Researcher: The target is a bacterial anti-sigma factor antagonist, and the site is a mostly helical surface with adjoining loops.

Its sequence is: MSSHIKESSLQDGKIQVLKLKGNFVGGDETDELQNTIKKLSEEGNLKLVIDLGEVSYLNSSALGVLISAHANYTKREGKVKLCQLNKNLENLFVITKLSLIFDTYPSEMEAVASFSD

The starting minibinder, our first template, is: NDEEDTGLEEGAYYRFFIKANREEREEFYRLFDRIVKLANRLVAEEDEEEKRRLEREIRGLHGEIDRLVERVMQ

Structure prediction before any mutation:
């Protein structure tokens, strides 16, 4: 696995967690994120958590990857959830209106728990 | 708060992506790219007058996105 993305799975592979690290600015790190999400989607994953706790910066390309993931998962009746946004990322999501689209949580644990009825 | 100003709902992005043609997707990403660049500047800005200018520009761009999405979804 790369230095930018750590994959893990929970509940016998039903929930996939991607922990992102660093800045996502449209370079190789952003391509890797897109490819990783594409792989998980093609494997049939319907419940994805993206942990942003070690992310300092997201540009439009990176946010576009998240938007595309949201669209793909929603089409398949799945869900992408985000967690551990720092204050700057929370503000970025509010300003860009992405807070209206993405469910965000303070922790991985809370994001995972939100998939339960 | 005015839900017309937000324009976006959870389901709107996925339906837009499915229905939009290539040119409509490109227009969306051009507007969105501008919003994100301005938003990153706004987060870092300390001058209140400049913050208000950035907020106005961002609000206008969101309006353009809302109109684009509405056209595609009709």

How do they meet?

Modeller: Binder helix 2 lies across target Ser60, Leu63, Ile67 and Ile95, with helices 1 and 3 adding contacts. All structures and outcomes here are computed, with no experiment behind them.

Researcher: Is the F32H/H62M mutant a better binder than the template?

Modeller: No, it is predicted to be poorer. In the template, Phe32 sits against target Leu63, Ile67 and Leu98, while binder His62 hydrogen-bonds to the target's Ile95 backbone. The mutant has no reliable pose, and either replacement could be responsible.

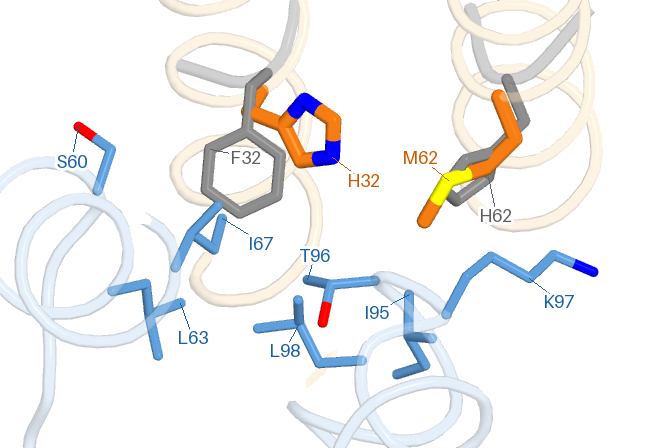
F32H/H62M overlaid on the template pose near target Leu63, Ile67 and Ile95, with old side chains gray, new ones orange and target residues blue. These views use one predicted model apiece and draw its polar contacts as dashes; the text counts only contacts that most of the models share.

Researcher: Would F32A raise or lower binding?

Modeller: Lower it, the prediction says. No dependable pose emerges, but alanine's methyl group probably cannot cover the hydrophobic patch that the phenyl ring occupies.

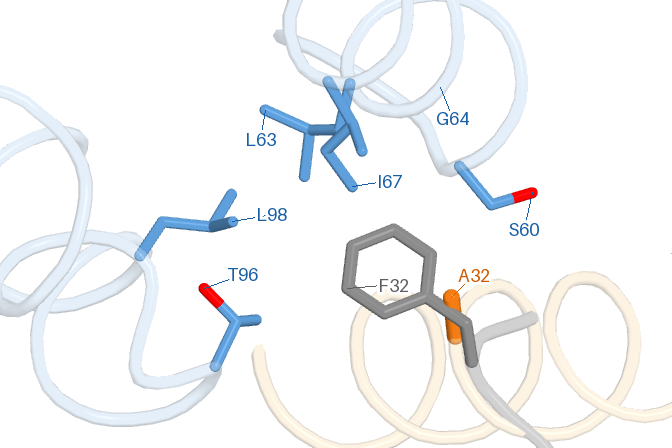
F32A overlaid on the template pose near target Leu63, Ile67 and Leu98.

Researcher: Does I18Y/F32N qualify as an improvement?

Modeller: It doesn't; predicted binding goes down. Binder Ile18, which touches target Lys75, becomes bulkier, and Phe32 gives way to a polar amide. The placement is uncertain, though asparagine plausibly suits the nonpolar patch poorly.

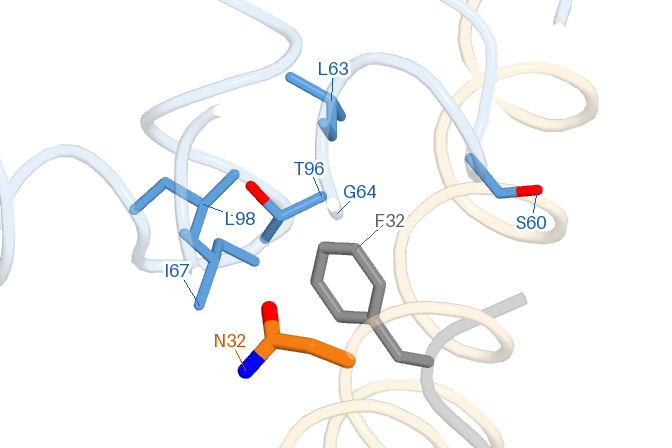
F32N beside target Leu63, Ile67 and Leu98.

Researcher: How does Y29M/N40T look?

Modeller: Unremarkable, with computed binding about unchanged. The template's Tyr29 and Asn40 hydrogen-bond to target Ser68 and Tyr57, respectively. Those bonds may be dispensable, but the mutant's own contacts are unresolved.

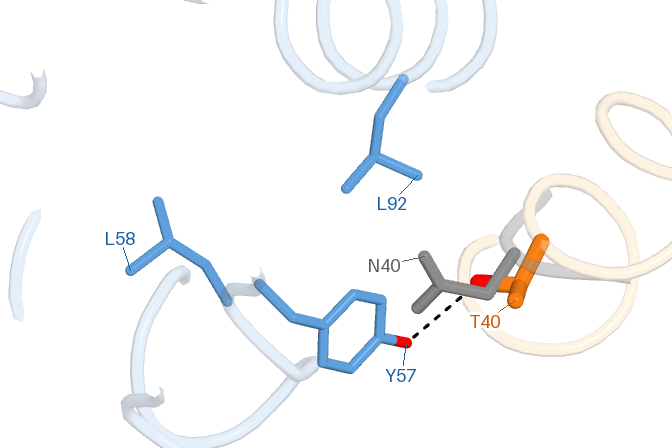
N40T beside target Tyr57, Leu58 and Leu92.

Researcher: Verdict on V43A/H62F?

Modeller: Detrimental, as modelled. Alanine shortens binder Val43, which touches target Asn88, and phenylalanine cannot make histidine's hydrogen bond to the target backbone. Either loss could matter, and the pose is uncertain.

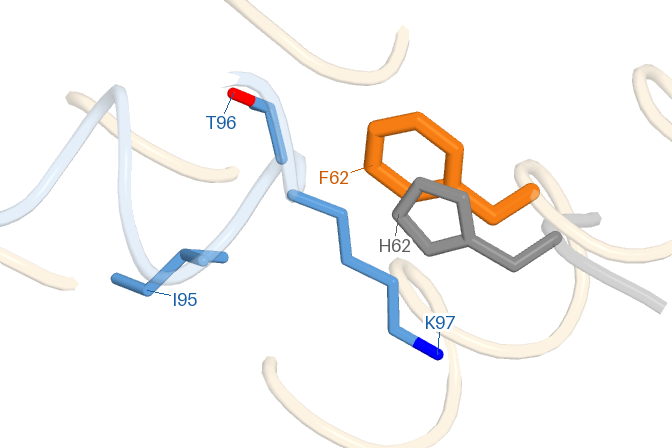
H62F beside target Ile95, Thr96 and Lys97.

Researcher: Should A39I be avoided?

Modeller: Yes, predicted binding drops. Binder Ala39 rests against target Ile95. The mutant cannot be placed reliably, but a branched side chain may need more room than this spot offers.

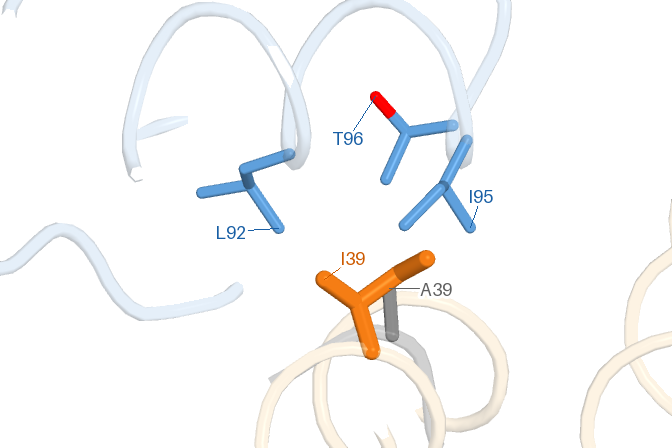
A39I overlaid on the template pose near target Leu92, Ile95 and Thr96.

Researcher: Is the I58W version a better binder?

Modeller: No, it is expected to be weaker. Ile58, on binder helix 3, also meets target Ile95. Tryptophan may crowd that contact, though there is no trustworthy pose to show it.

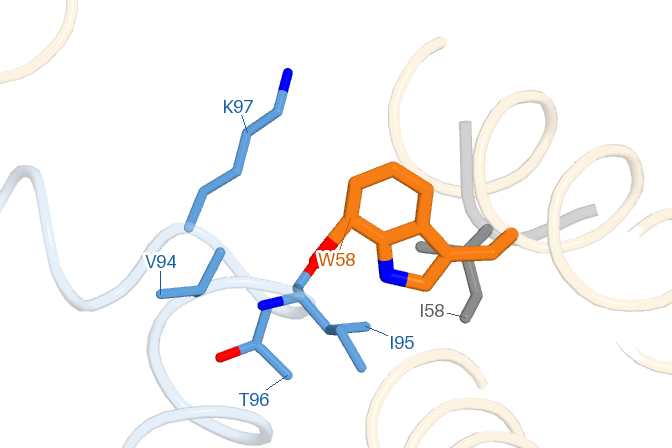
I58W beside target Val94, Ile95 and Thr96.

Researcher: Which way would E10K/F32R move binding?

Modeller: Down, by prediction, with no clear pose. Binder loop residue Glu10 only grazes target His70, Leu100 and Ile101, whereas arginine brings a charge to Phe32's hydrophobic position. The effects aren't separated, but every mutant lacking that ring fares worse.

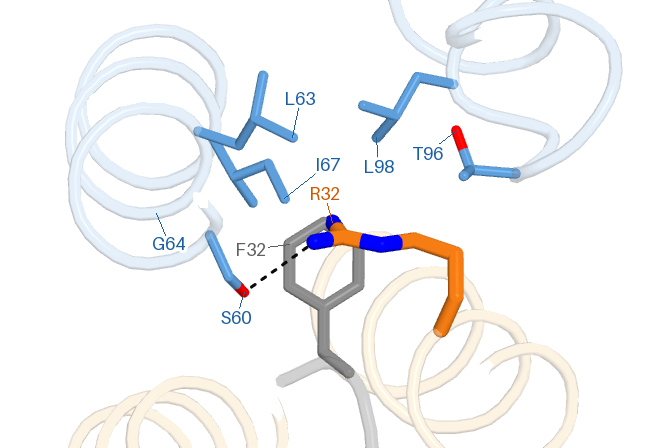
F32R beside target Leu63, Ile67 and Leu98.

Researcher: I only want mutants that improve binding. Does Y14T/V43I qualify?

Modeller: It does; predicted binding rises greatly, and this becomes the template. Binder Tyr14 lies against target Ala71, Thr74 and Lys75; the smaller threonine keeps the Thr74 contact and hydrogen-bonds to target His70. At binder position 43, isoleucine trades target Asn88 for Asn91, Leu92 and Ile95, a more hydrophobic setting. Both changes look useful, but neither can take sole credit.

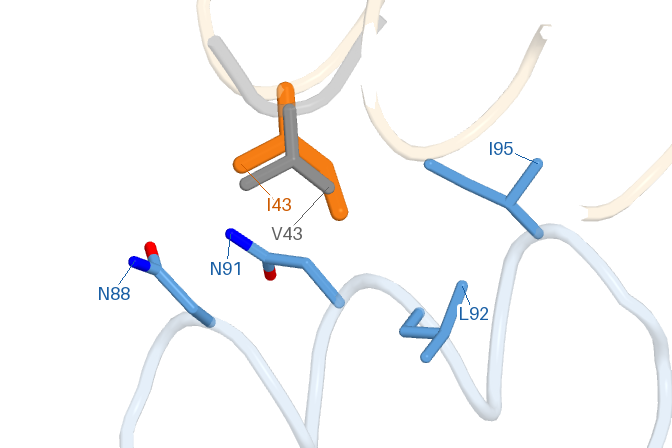
V43I beside target Asn88, Asn91, Leu92 and Ile95.

Researcher: How does I58V look for binding?

Modeller: Essentially unchanged in the prediction, so Ile58 stays. Valine still reaches target Ile95, suggesting that the extra carbon adds little.

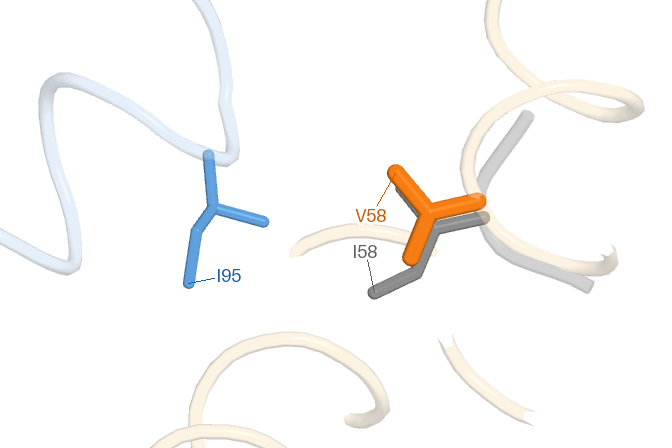
I58V beside target Ile95.

Researcher: Your verdict on I43W?

Modeller: Strongly detrimental, as computed. Tryptophan still meets target Asn91, Leu92 and Ile95, but binder Val36 loses contact with target Leu63. The large ring may prop helix 2 away from the surface.

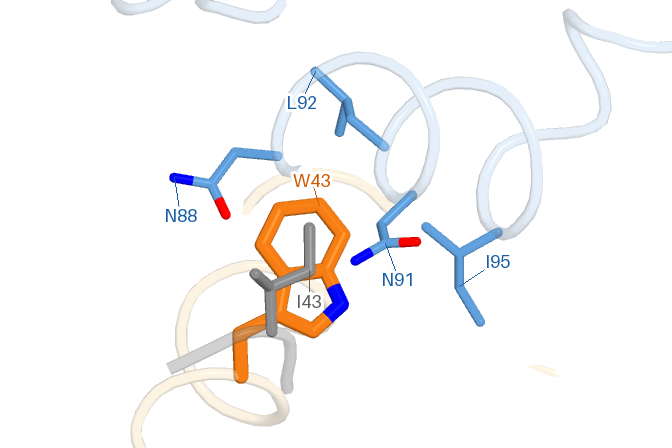
I43W beside target Asn91, Leu92 and Ile95.

Researcher: Should I avoid Y29M alone?

Modeller: No, it boosts predicted binding and joins the template. Here binder Tyr29 lies against target Gly64, and methionine keeps that contact, while binder Ile18 gains one with target Ala71. A slimmer, flexible side chain may let the helices settle together better.

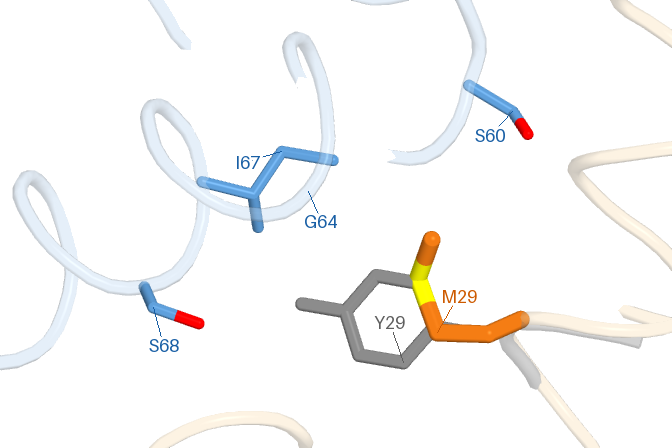
Y29M beside target Ser60, Gly64 and Ser68.

Researcher: Does I18L make a better binder than this template?

Modeller: No, they are predicted to be on par, and Ile18 stays. Both isomers touch target Ala71 and Lys75. Binder Thr14 also picks up Ala71, without evident benefit.

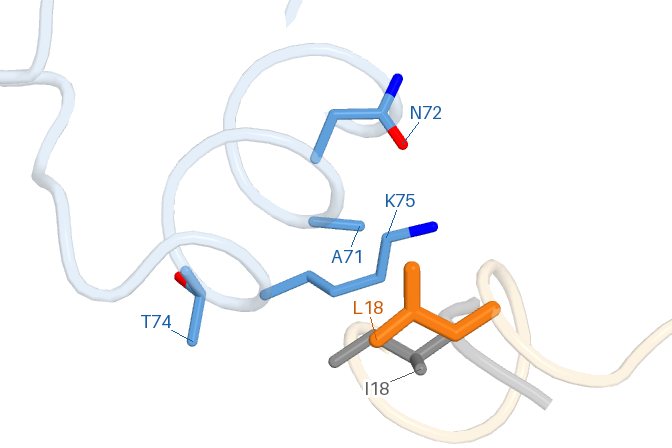
I18L beside target Ala71 and Lys75.

Researcher: Would T14S/I18L raise or lower binding?

Modeller: Neither, according to the prediction, so the template stands. Serine keeps the hydrogen bond to target His70, while its packing shifts from His70 and Thr74 to Ala71. Leucine preserves isoleucine's contacts. The hydroxyl at binder position 14 may matter more than the methyl.

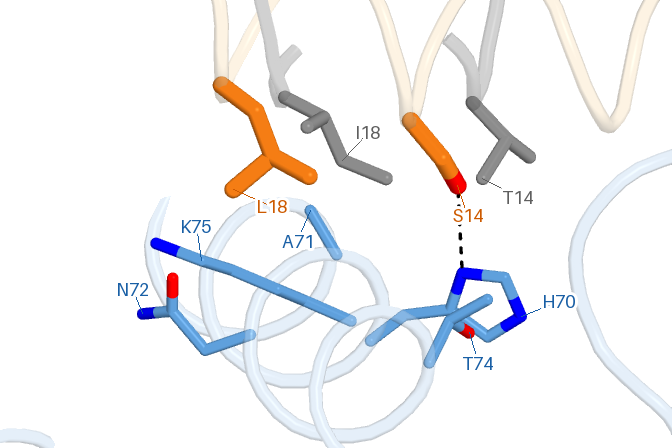
T14S/I18L beside target His70, Ala71, Thr74 and Lys75.

Researcher: Does N40V count as an improvement?

Modeller: It doesn't; computed binding is flat, and Asn40 stays. A hydrogen bond to target Tyr57 gives way to nonpolar contact with the same residue, apparently an even trade.

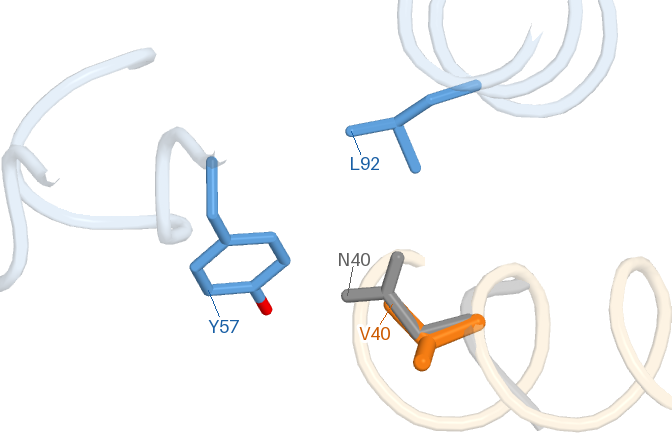
N40V beside target Tyr57 and Leu92.

Researcher: How does H62L/V69I look?

Modeller: Promising: predicted binding improves, and both replacements enter the template. Binder Leu62 keeps contact with target Lys97 but gives up Thr96 and the hydrogen bond to Ile95. Meanwhile, binder Tyr13 gains a hydrogen bond to the target's Thr96 backbone and nestles against Lys97 and Leu98, which may outweigh the loss. Binder position 69 makes no lasting target contact either way, though it could act indirectly.

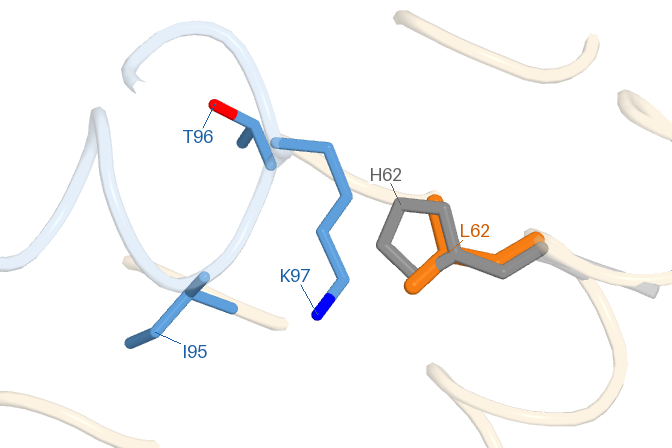
H62L beside target Ile95, Thr96 and Lys97.

Researcher: And the verdict on E10V/V36N?

Modeller: Severely detrimental in the prediction, with no reliable pose. Binder Glu10 only brushes target Leu100, while binder Val36 sits against target Ser60 and Leu63. Burying a polar amide there is a plausible cause, but the loop replacement may contribute.

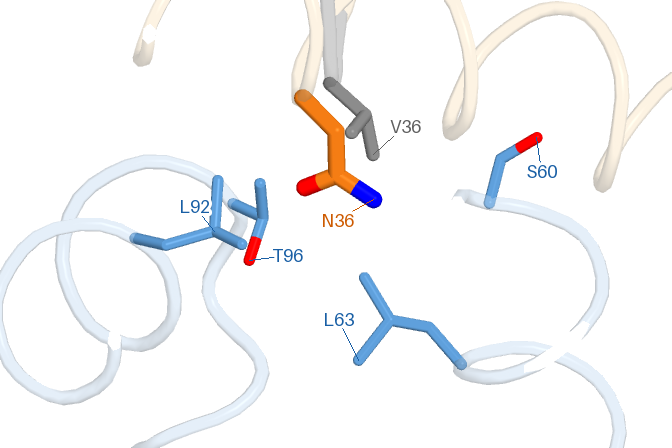
V36N overlaid on the template pose near target Ser60 and Leu63.

Researcher: Should G11V/M29L be avoided?

Modeller: Yes, expected binding falls sharply. Binder Met29 covers target Ser60 and Gly64, whereas leucine scarcely reaches Gly64. Valine loses binder Gly11's faint contact with target Leu100 and may strain the loop. Either could explain the drop.

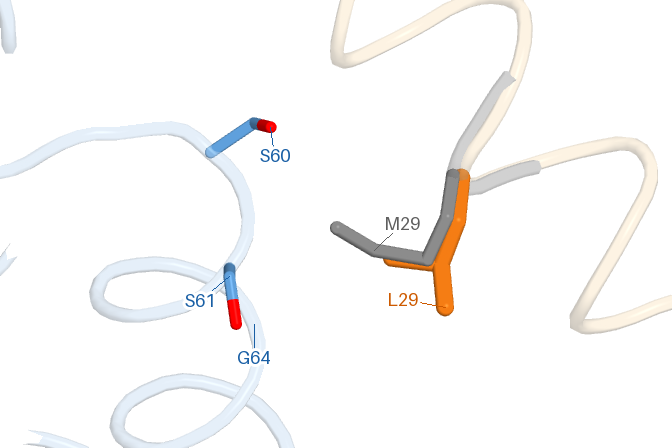
M29L beside target Ser60, Ser61 and Gly64.

Researcher: Which design is best overall?

Modeller: The one carrying Y14T/Y29M/V43I/H62L/V69I. It is predicted to bind far better than the start, with a confidently modelled interface.

Its sequence is: NDEEDTGLEEGAYTRFFIKANREEREEFMRLFDRIVKLANRLIAEEDEEEKRRLEREIRGLLGEIDRLIERVMQ

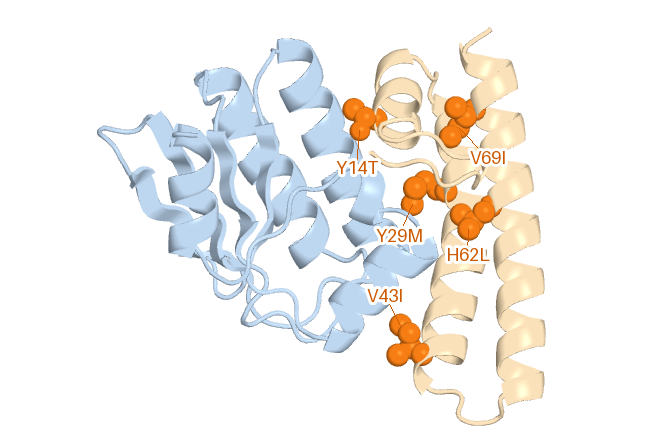
The final complex, with the target pale blue, the binder pale orange and side chains that differ from the start as orange spheres.

Researcher: What does this target want from a binder?

Modeller: The predictions favor a hydrophobic face on binder helix 2, sized to fit: Phe32 against target Leu63, Ile67 and Leu98, Val36 against target Leu63, and a small Ala39 and medium-sized Ile43 around target Ile95. Flexible Met29 suits the surface at target Gly64.

Around that core, they favor a small hydroxyl side chain at binder position 14 for target His70, and Leu62 together with Ile69, where binder Tyr13 reaches the target's Thr96 backbone. Binder positions 18 and 58 tolerate similar aliphatic residues, and position 40 accepts valine.

They disfavor replacing binder Phe32, isoleucine at 39, and tryptophan at 43 or 58. Asparagine at 36, leucine at 29 and valine at 10 or 11 are also suspect, although that evidence comes only from paired replacements.